Q: What is the target?

A: A DUF2622 domain-containing protein, possibly just one domain of it. The binder is a nanobody. Nothing here has been made or tested; structures and binding effects alike are predictions.

Q: Where is the site, given these starting sequences?

Target: MASYTIRVELKDQTDRMRTELLFTMLDNGFSRSVVCERGFTYALPSNEFIYVGTEKIALLMNRIVMLISKFSDNPSVLVTRSDERCWSGLRVVHLE

Nanobody: EVQLVESGGGLVQPGGSLRLSCAASGRTFNIEYMGWYRQAPGKGRELVAGIIPDEGLKGYADSVKGRFTISRDNAKNTLYLQMNSLRPEDTAVYYCAFLNDELRGGTVKHKTYWGQGTLVTVSS

Predicted complex (target, then binder):
């Protein structure tokens, strides 16, 4: 079980491509939110996602590239295994 | 829990119009990602249109851009898809989806809510 941070950059991103990215990633189990130790939740920066699971990092990266390639050519994808996250200036969100 | 019920599907001639509705009930506050998907026979499910109100963002599949319009009515907890200039290739079961992060046991987890689907048939 590991936590990953995913950063995506799309070539010539349009509103359609950003919408497709967001819905595709969420529908495949990626999250757009992060939770702090006190239980408050925050929206991630644009085109960043979190994945928690047992998938190996290279397989996870390949799967993300395959998903995005359906609507964007040659996407830039960075996957980082995260032991700790710290942030400032993120928008507070309310999750149930 | 959120429950979604689609309506408005039916048989229509090419060039015609339909308006799909998705009524949401249950805990619907703070839902930011809402969309319409469709699945034609023998094909995978595809996103047709999505709306993300907090970003002021709407997006459409290329095959429907200019013909379909997604909108919502927050007072009625209802998502709409206005479909104009319909073509035979628009024939599919259309599904409403609400995509949400949820906090479960101190962990953020994804949850997608799906409706039952409504059939749209475009045929002479």
């Amino acid at each position: 079980m590991a936590s990953y941070t995913i950063r995506v950059e799309l070539k010539d991103q349009t509103d359609r491509m950003r919408t497709e990215l967001l819905f595709t990633m969420l529908d495949n189990g990626f999250s757009r939110s992060v939770v702090c130790e006190r239980g408050f939740t925050y929206a991630l920066p644009s085109n960043e996602f979190i994945y928690v699971g047992t998938e190996k990092i290279a397989l996870l990266m390949n799967r993300i590239v395959m998903l995005i390639s359906k609507f964007s050519d040659n996407p830039s994808v960075l996957v980082t295994r995260s032991d700790e996250r710290c942030w400032s200036g993120l928008r507070v969100v309310h999750l149930e | 829990e959120v429950q979604l019920v689609e309506s408005g599907g039916g048989l229509v001639q090419p060039g015609g119009s339909l308006r799909l509705s998705c009524a949401a009930s249950g805990r619907t506050f703070n839902i930011e990602y809402m969309g319409w998907y469709r699945q034609a026979p023998g094909k995978g499910r595809e996103l047709v249109a999505g709306i993300i109100p907090d970003e002021g963002l709407k997006g459409y599949a290329d095959s429907v851009k200019g013909r379909f319009t997604i909108s919502r009515d927050n007072a009625k907890n209802t998502l709409y898809l206005q479909m104009n200039s319909l073509r035979p290739e628009d024939t599919a079961v259309y599904y409403c989806a609400f995509l949400n992060d949820e906090l479960r046991g101190g962990t953020v987890k994804h949850k997608t809510y799906w409706g039952q689907g409504t059939l749209v048939t475009v045929s002479s």

A: It spans a target helix bearing Leu22, Phe23 and Leu26, the stretch from Ser31 to Val35, and the tail from Arg91 to Glu96. Numbering is sequential along each chain, not by an antibody scheme. Each variant mutates the template, the best binder so far, initially this one.

Q: If we introduced G50F, should we expect the binder to improve?

A: No, expect a steep decline. Gly50 in CDR2 just grazes target Thr19 and Phe23, and with phenylalanine no reliable complex emerges. There is probably no room for a ring.

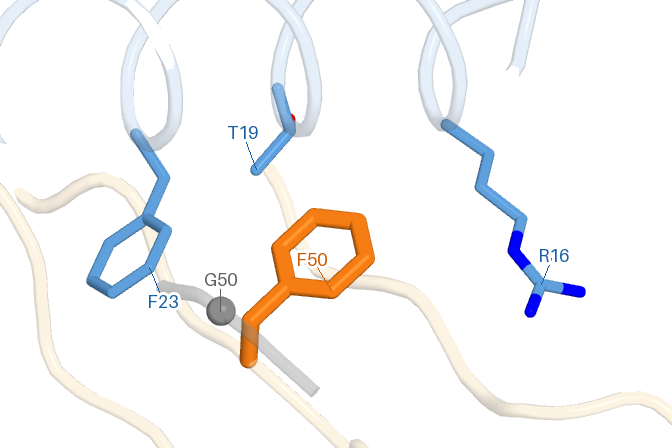
G50F near target Arg16, Thr19 and Phe23, with the old side chain gray, the new one orange and target residues blue. Here and below, any dashes link polar atoms that lie close in one sampled model; the discussion ignores those that don't recur across predictions.

Q: Could D54L weaken the interaction with the target?

A: Unlikely; it should stay similar. CDR2's Asp54 forms a salt bridge with target Arg91, which leucine only brushes, so that charge pair seems dispensable.

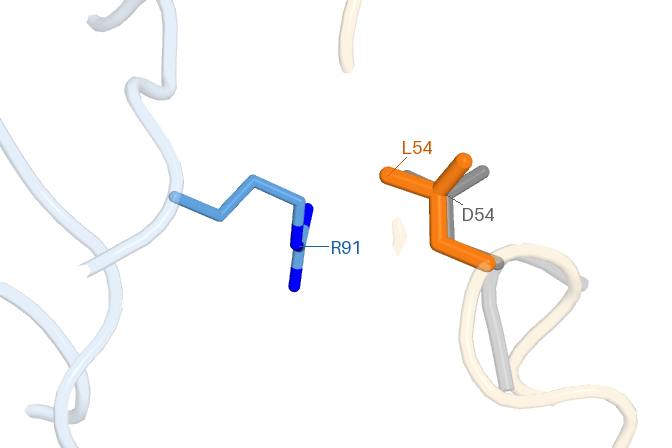
D54L beside target Arg91.

Q: Gain, loss or no change from F29Y/Y33F/G35S/L57W?

A: A large predicted loss. In the template, Tyr33 rests against target Leu22, Phe23 and Leu26, and Leu57 against target Asp15 and Arg18. The variant finds no dependable placement, and no single mutation can be blamed.

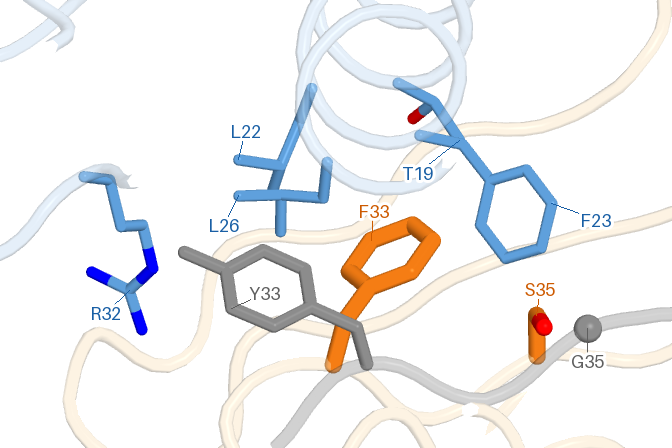
Y33F and G35S with target Thr19, Leu22, Phe23, Leu26 and Arg32.

Q: How would binding shift if the binder took on N30Q/Y33W/D54Q/L57F?

A: It would likely weaken. Trp33 loses target Leu26, Gln54 trades the salt bridge to target Arg91 for a hydrogen bond, and Gln30 makes no lasting contact. Phe57 keeps leucine's partners. Their separate effects are unresolved.

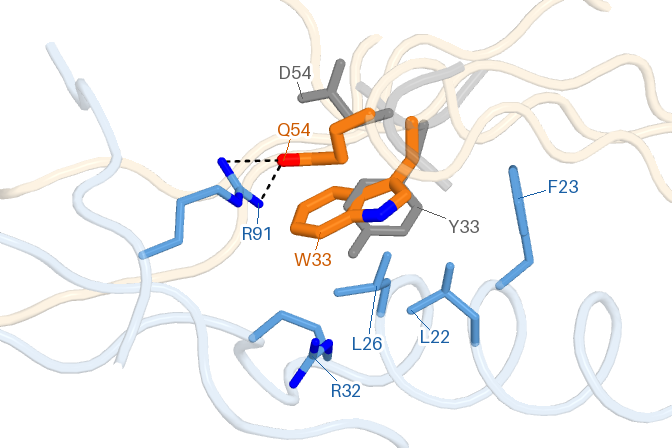
Y33W and D54Q with target Leu22, Phe23, Leu26, Arg32 and Arg91.

Q: Does G35I weaken or strengthen binding?

A: It weakens it sharply in the model. Isoleucine in CDR1 presses on target Phe23, which glycine only skims, but binder Leu47 and Ile52 lose that ring. The added bulk probably pushes it away from them.

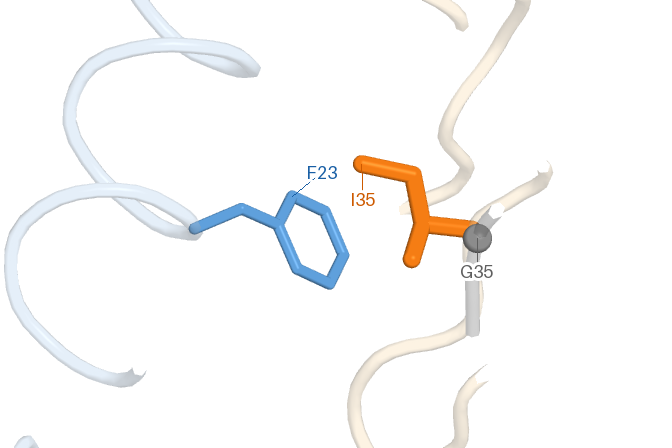
G35I against target Phe23.

Q: How is binding affected by G35H/E55V/L57I/G59R?

A: Very negatively, by prediction. The binder shifts: Arg59 pairs with target Asp27 and Ile57 moves to target Phe23, while Val55 gives up the salt bridge to target Arg18. Crowding at position 35 may contribute, but it isn't isolated.

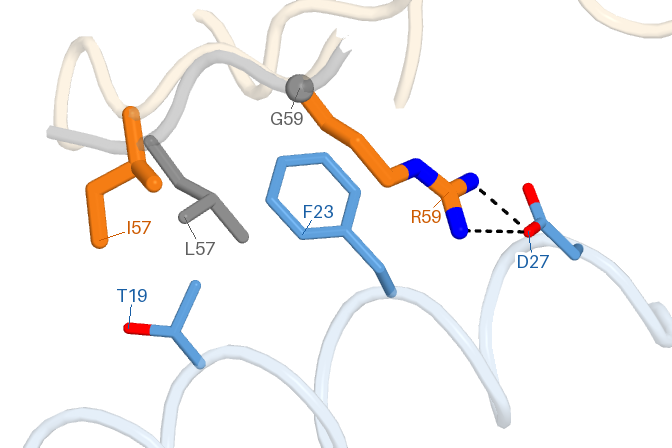
L57I and G59R with target Thr19, Phe23 and Asp27, the old binder overlaid on the new pose.

Q: If we introduced L57I alone, should we expect improvement?

A: No, expect no meaningful change. Isoleucine, as large and greasy as leucine, meets the same target residues, Asp15 and Arg18. The template stays as it is.

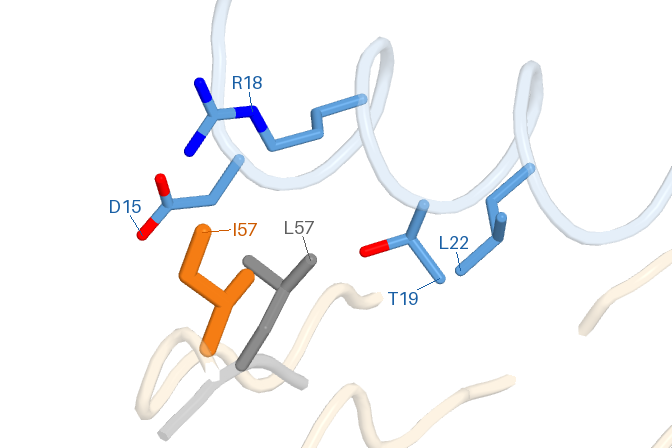
L57I with target Asp15, Arg18, Thr19 and Leu22.

Q: Could F29R weaken the interaction?

A: Yes, it likely does. CDR1's Phe29 lightly touches target Glu96, whereas arginine lies against target His94 and forms no salt bridge. The contacts don't explain the decline.

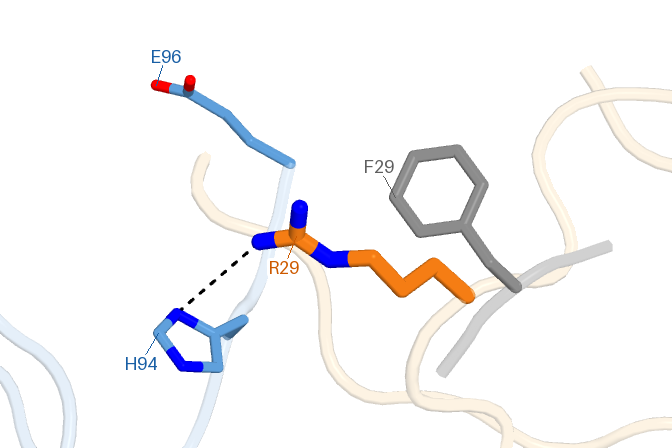
F29R near target His94 and Glu96.

Q: Gain, loss or no change from Y33W/G59K/L103A/G106R?

A: A heavy loss is predicted. The binder repositions, with Trp33 moving from target Leu22 toward Asp27 and Lys59 pairing with target Glu20. Ala103 drops leucine's contacts, and framework Tyr37 and Leu47 leave target Phe23. The new charge pair apparently cannot compensate.

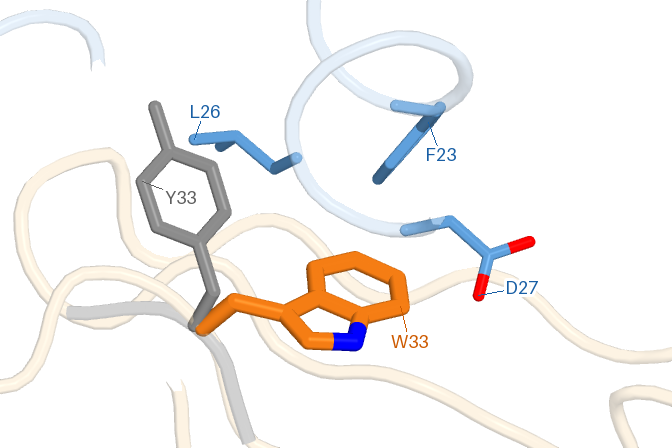
Y33W with target Phe23, Leu26 and Asp27, the old binder overlaid on the new pose.

Q: How would binding shift with V108A?

A: It would likely weaken. CDR3's Val108 nestles against target Val35 and Leu95; alanine merely grazes target Ser31. Binder Asp101 and Leu103 also lose packing, suggesting that valine braces the loop.

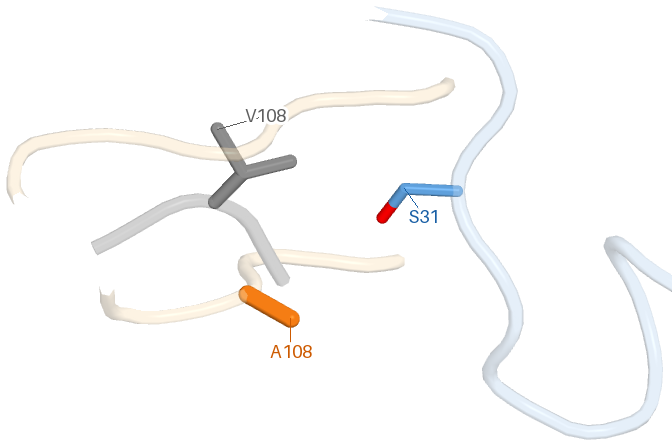
V108A near target Ser31, the old binder overlaid on the new pose.

Q: Does L103Y weaken or strengthen binding?

A: It is expected to weaken it. CDR3's Leu103 contacts target Val35 and Thr41 and makes a backbone hydrogen bond with target Glu96. Tyrosine keeps only Val35, perhaps because its ring unseats the loop.

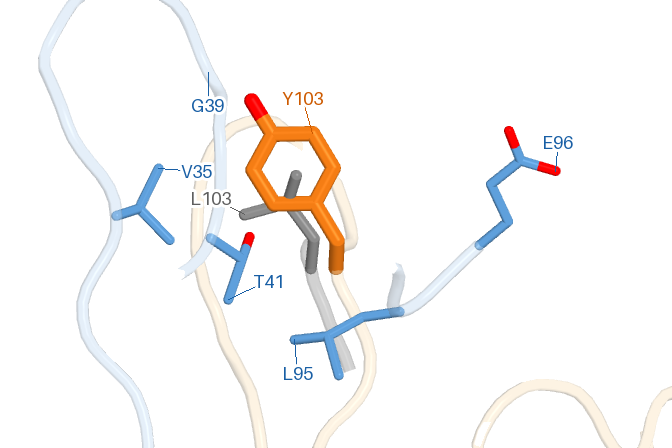
L103Y with target Val35, Gly39, Thr41, Leu95 and Glu96.

Q: How is binding affected by M34L?

A: It isn't, really, in the model. Either side chain at this CDR1 position scarcely reaches target Phe23. Binder Tyr33 gains a hydrogen bond to target Arg32, without evident benefit.

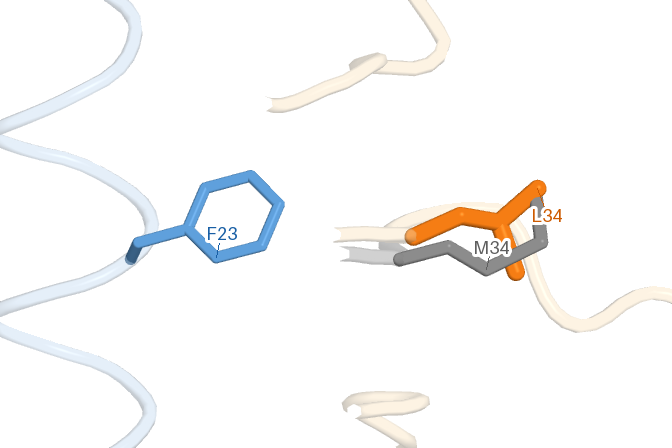
M34L near target Phe23.

Q: If we introduced Y33F/I52V/L99R/L103F, should we expect improvement?

A: No, expect a severe decline, with no trustworthy binding arrangement. Binder Tyr33, Ile52 and Leu99 all contact target Phe23 in the template. Burying arginine there could be costly, though these mutations can't be separated.

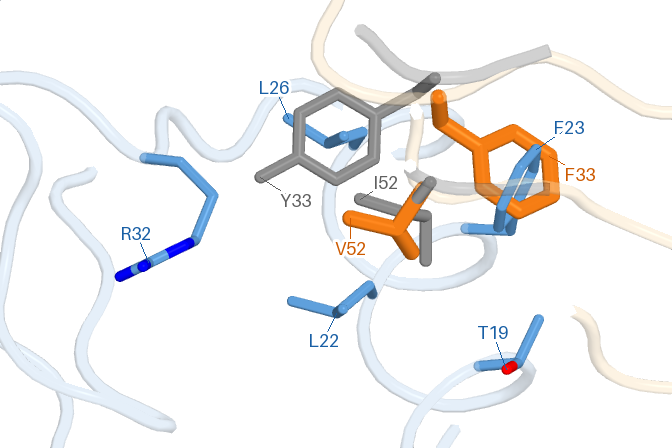
Y33F and I52V with target Thr19, Leu22, Phe23, Leu26 and Arg32, the variant overlaid on the earlier pose.

Q: Could Y33V weaken the interaction?

A: Unlikely; it should strengthen it. Valine keeps target Leu22 and Phe23 but releases Leu26. Binder Glu32 now reaches Leu26 and forms a salt bridge with target Arg32, while binder Asn30 meets target Leu95. Some contacts elsewhere lapse, but the smaller residue may let CDR1 settle closer. This becomes the template.

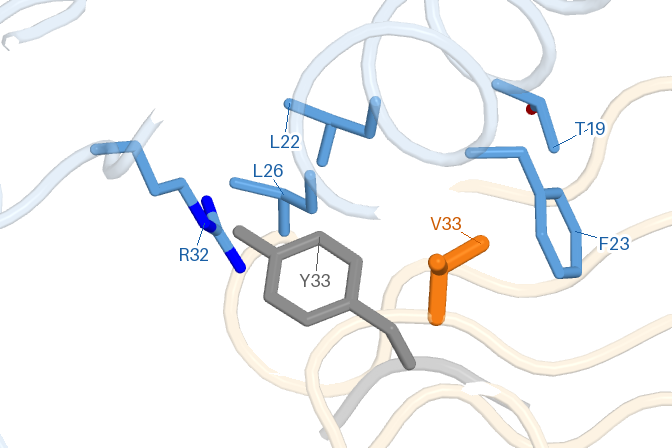
Y33V with target Thr19, Leu22, Phe23, Leu26 and Arg32.

Q: Gain, loss or no change from L99H?

A: A large computed loss. Histidine in CDR3 keeps leucine's contacts with target Phe23 and Leu26 and hydrogen-bonds to target Asp27, but binder Asn30, Glu32 and Ala97 lose packing. A polar ring probably suits this oily patch poorly.

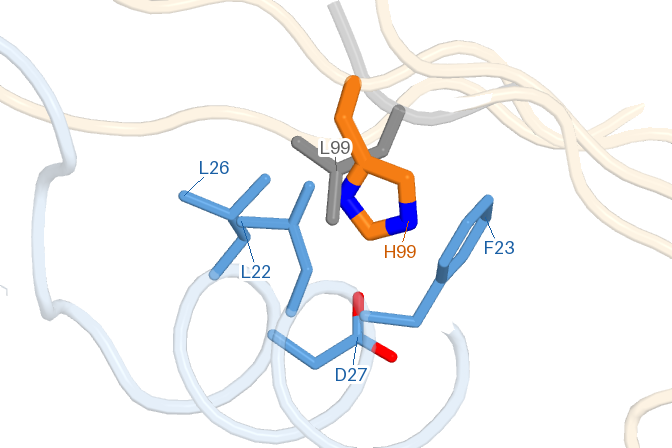
L99H with target Leu22, Phe23, Leu26 and Asp27.

Q: How would binding shift with N30M/V33M/I52Y/A97V?

A: It would likely weaken greatly. Met33 reaches target Leu26 as binder Glu32 loses it, Tyr52 lets go of target Arg18 and Thr19, and Met30 leaves target Leu95. Val97 still meets target Phe23. The combined bulk may be too much.

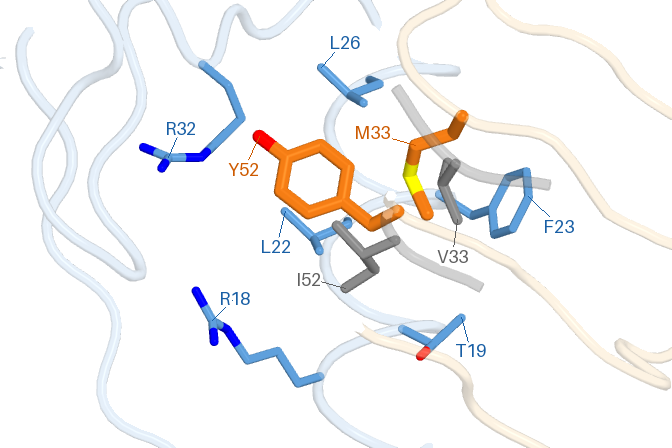
V33M and I52Y with target Arg18, Thr19, Leu22, Phe23, Leu26 and Arg32.

Q: Does N30Q/E32L/K58R/G59T weaken or strengthen binding?

A: It should weaken it badly; no convincing complex appears. Leucine cannot keep binder Glu32's salt bridge to target Arg32, and Thr59 adds bulk near the target helix. Either might matter, as might the other mutations.

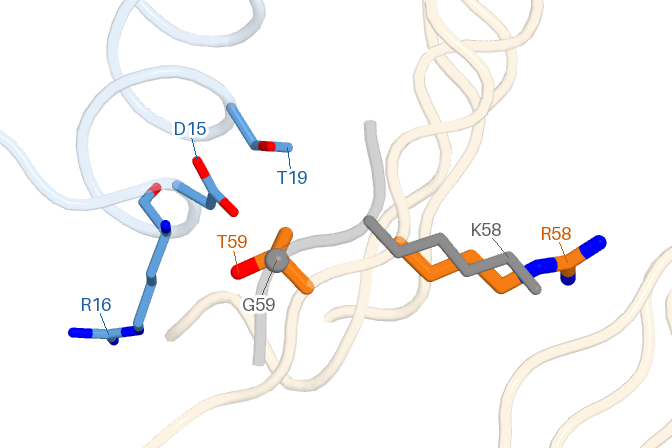
G59T and K58R with target Asp15, Arg16 and Thr19.

Q: How is binding affected by F29I/L57I/L99V/H110Y?

A: Positively, by prediction. CDR3's Tyr110 keeps histidine's contacts with target Leu26 and Ser31, adding hydrogen bonds to target Ser31, Ser33 and the Arg32 backbone. Val99 retains target Phe23 and Leu26, Ile29 retains Glu96, and Ile57 retains Asp15 but not Arg18. Tyrosine is a plausible contributor, though never isolated. All four mutations enter the template.

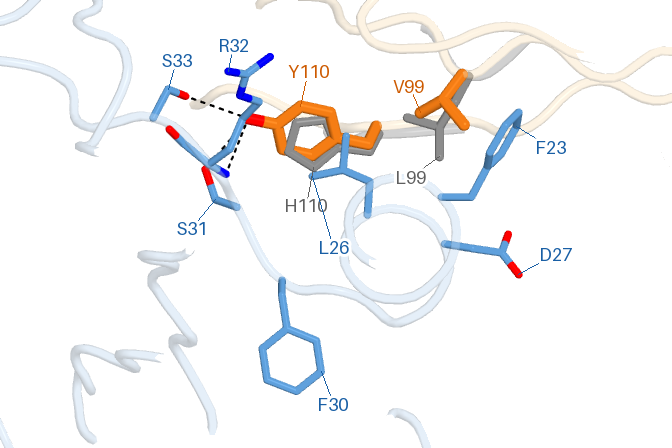
H110Y and L99V with target Phe23, Leu26, Asp27, Phe30, Ser31, Arg32 and Ser33.

Q: If we introduced T28V, should we expect improvement?

A: No, expect no meaningful change. Neither threonine nor valine at this CDR1 position stays in contact with the target, so the template is kept.

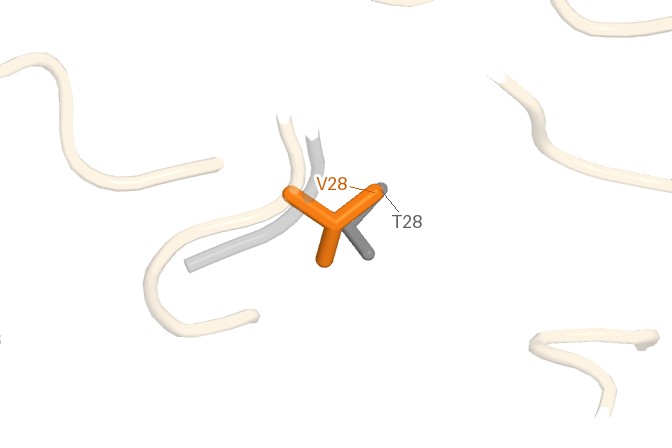
T28V, with no target residue close enough to draw.

Q: Which design comes out best?

A: The one carrying F29I/Y33V/L57I/L99V/H110Y. It is predicted to bind far better than the start, with a confidently modelled interface.

Its sequence: EVQLVESGGGLVQPGGSLRLSCAASGRTINIEVMGWYRQAPGKGRELVAGIIPDEGIKGYADSVKGRFTISRDNAKNTLYLQMNSLRPEDTAVYYCAFVNDELRGGTVKYKTYWGQGTLVTVSS

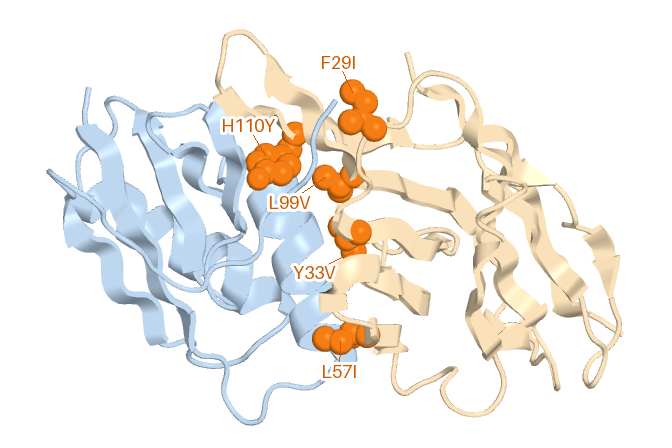
The final complex, target pale blue and binder pale orange, with side chains that differ from the start as orange spheres.

Q: What does this target want from a binder?

A: The predictions favor compact hydrophobic side chains around target Leu22, Phe23 and Leu26: binder Val33, Ile52, Ala97 and Val99, supported by framework Tyr37 and Leu47. At the polar rim, the best design pairs binder Glu32 with target Arg32 and has Tyr110 hydrogen-bonding along target Ser31 to Ser33. Binder Leu103 and Val108, which end up against target Leu95, are best kept aliphatic and medium-sized.

Binder positions 28, 34, 54 and 57 tolerate the single swaps tried. The predictions argue against bulk at binder Gly35 or Gly50, histidine at 99, arginine at 29, tyrosine at 103 and alanine at 108.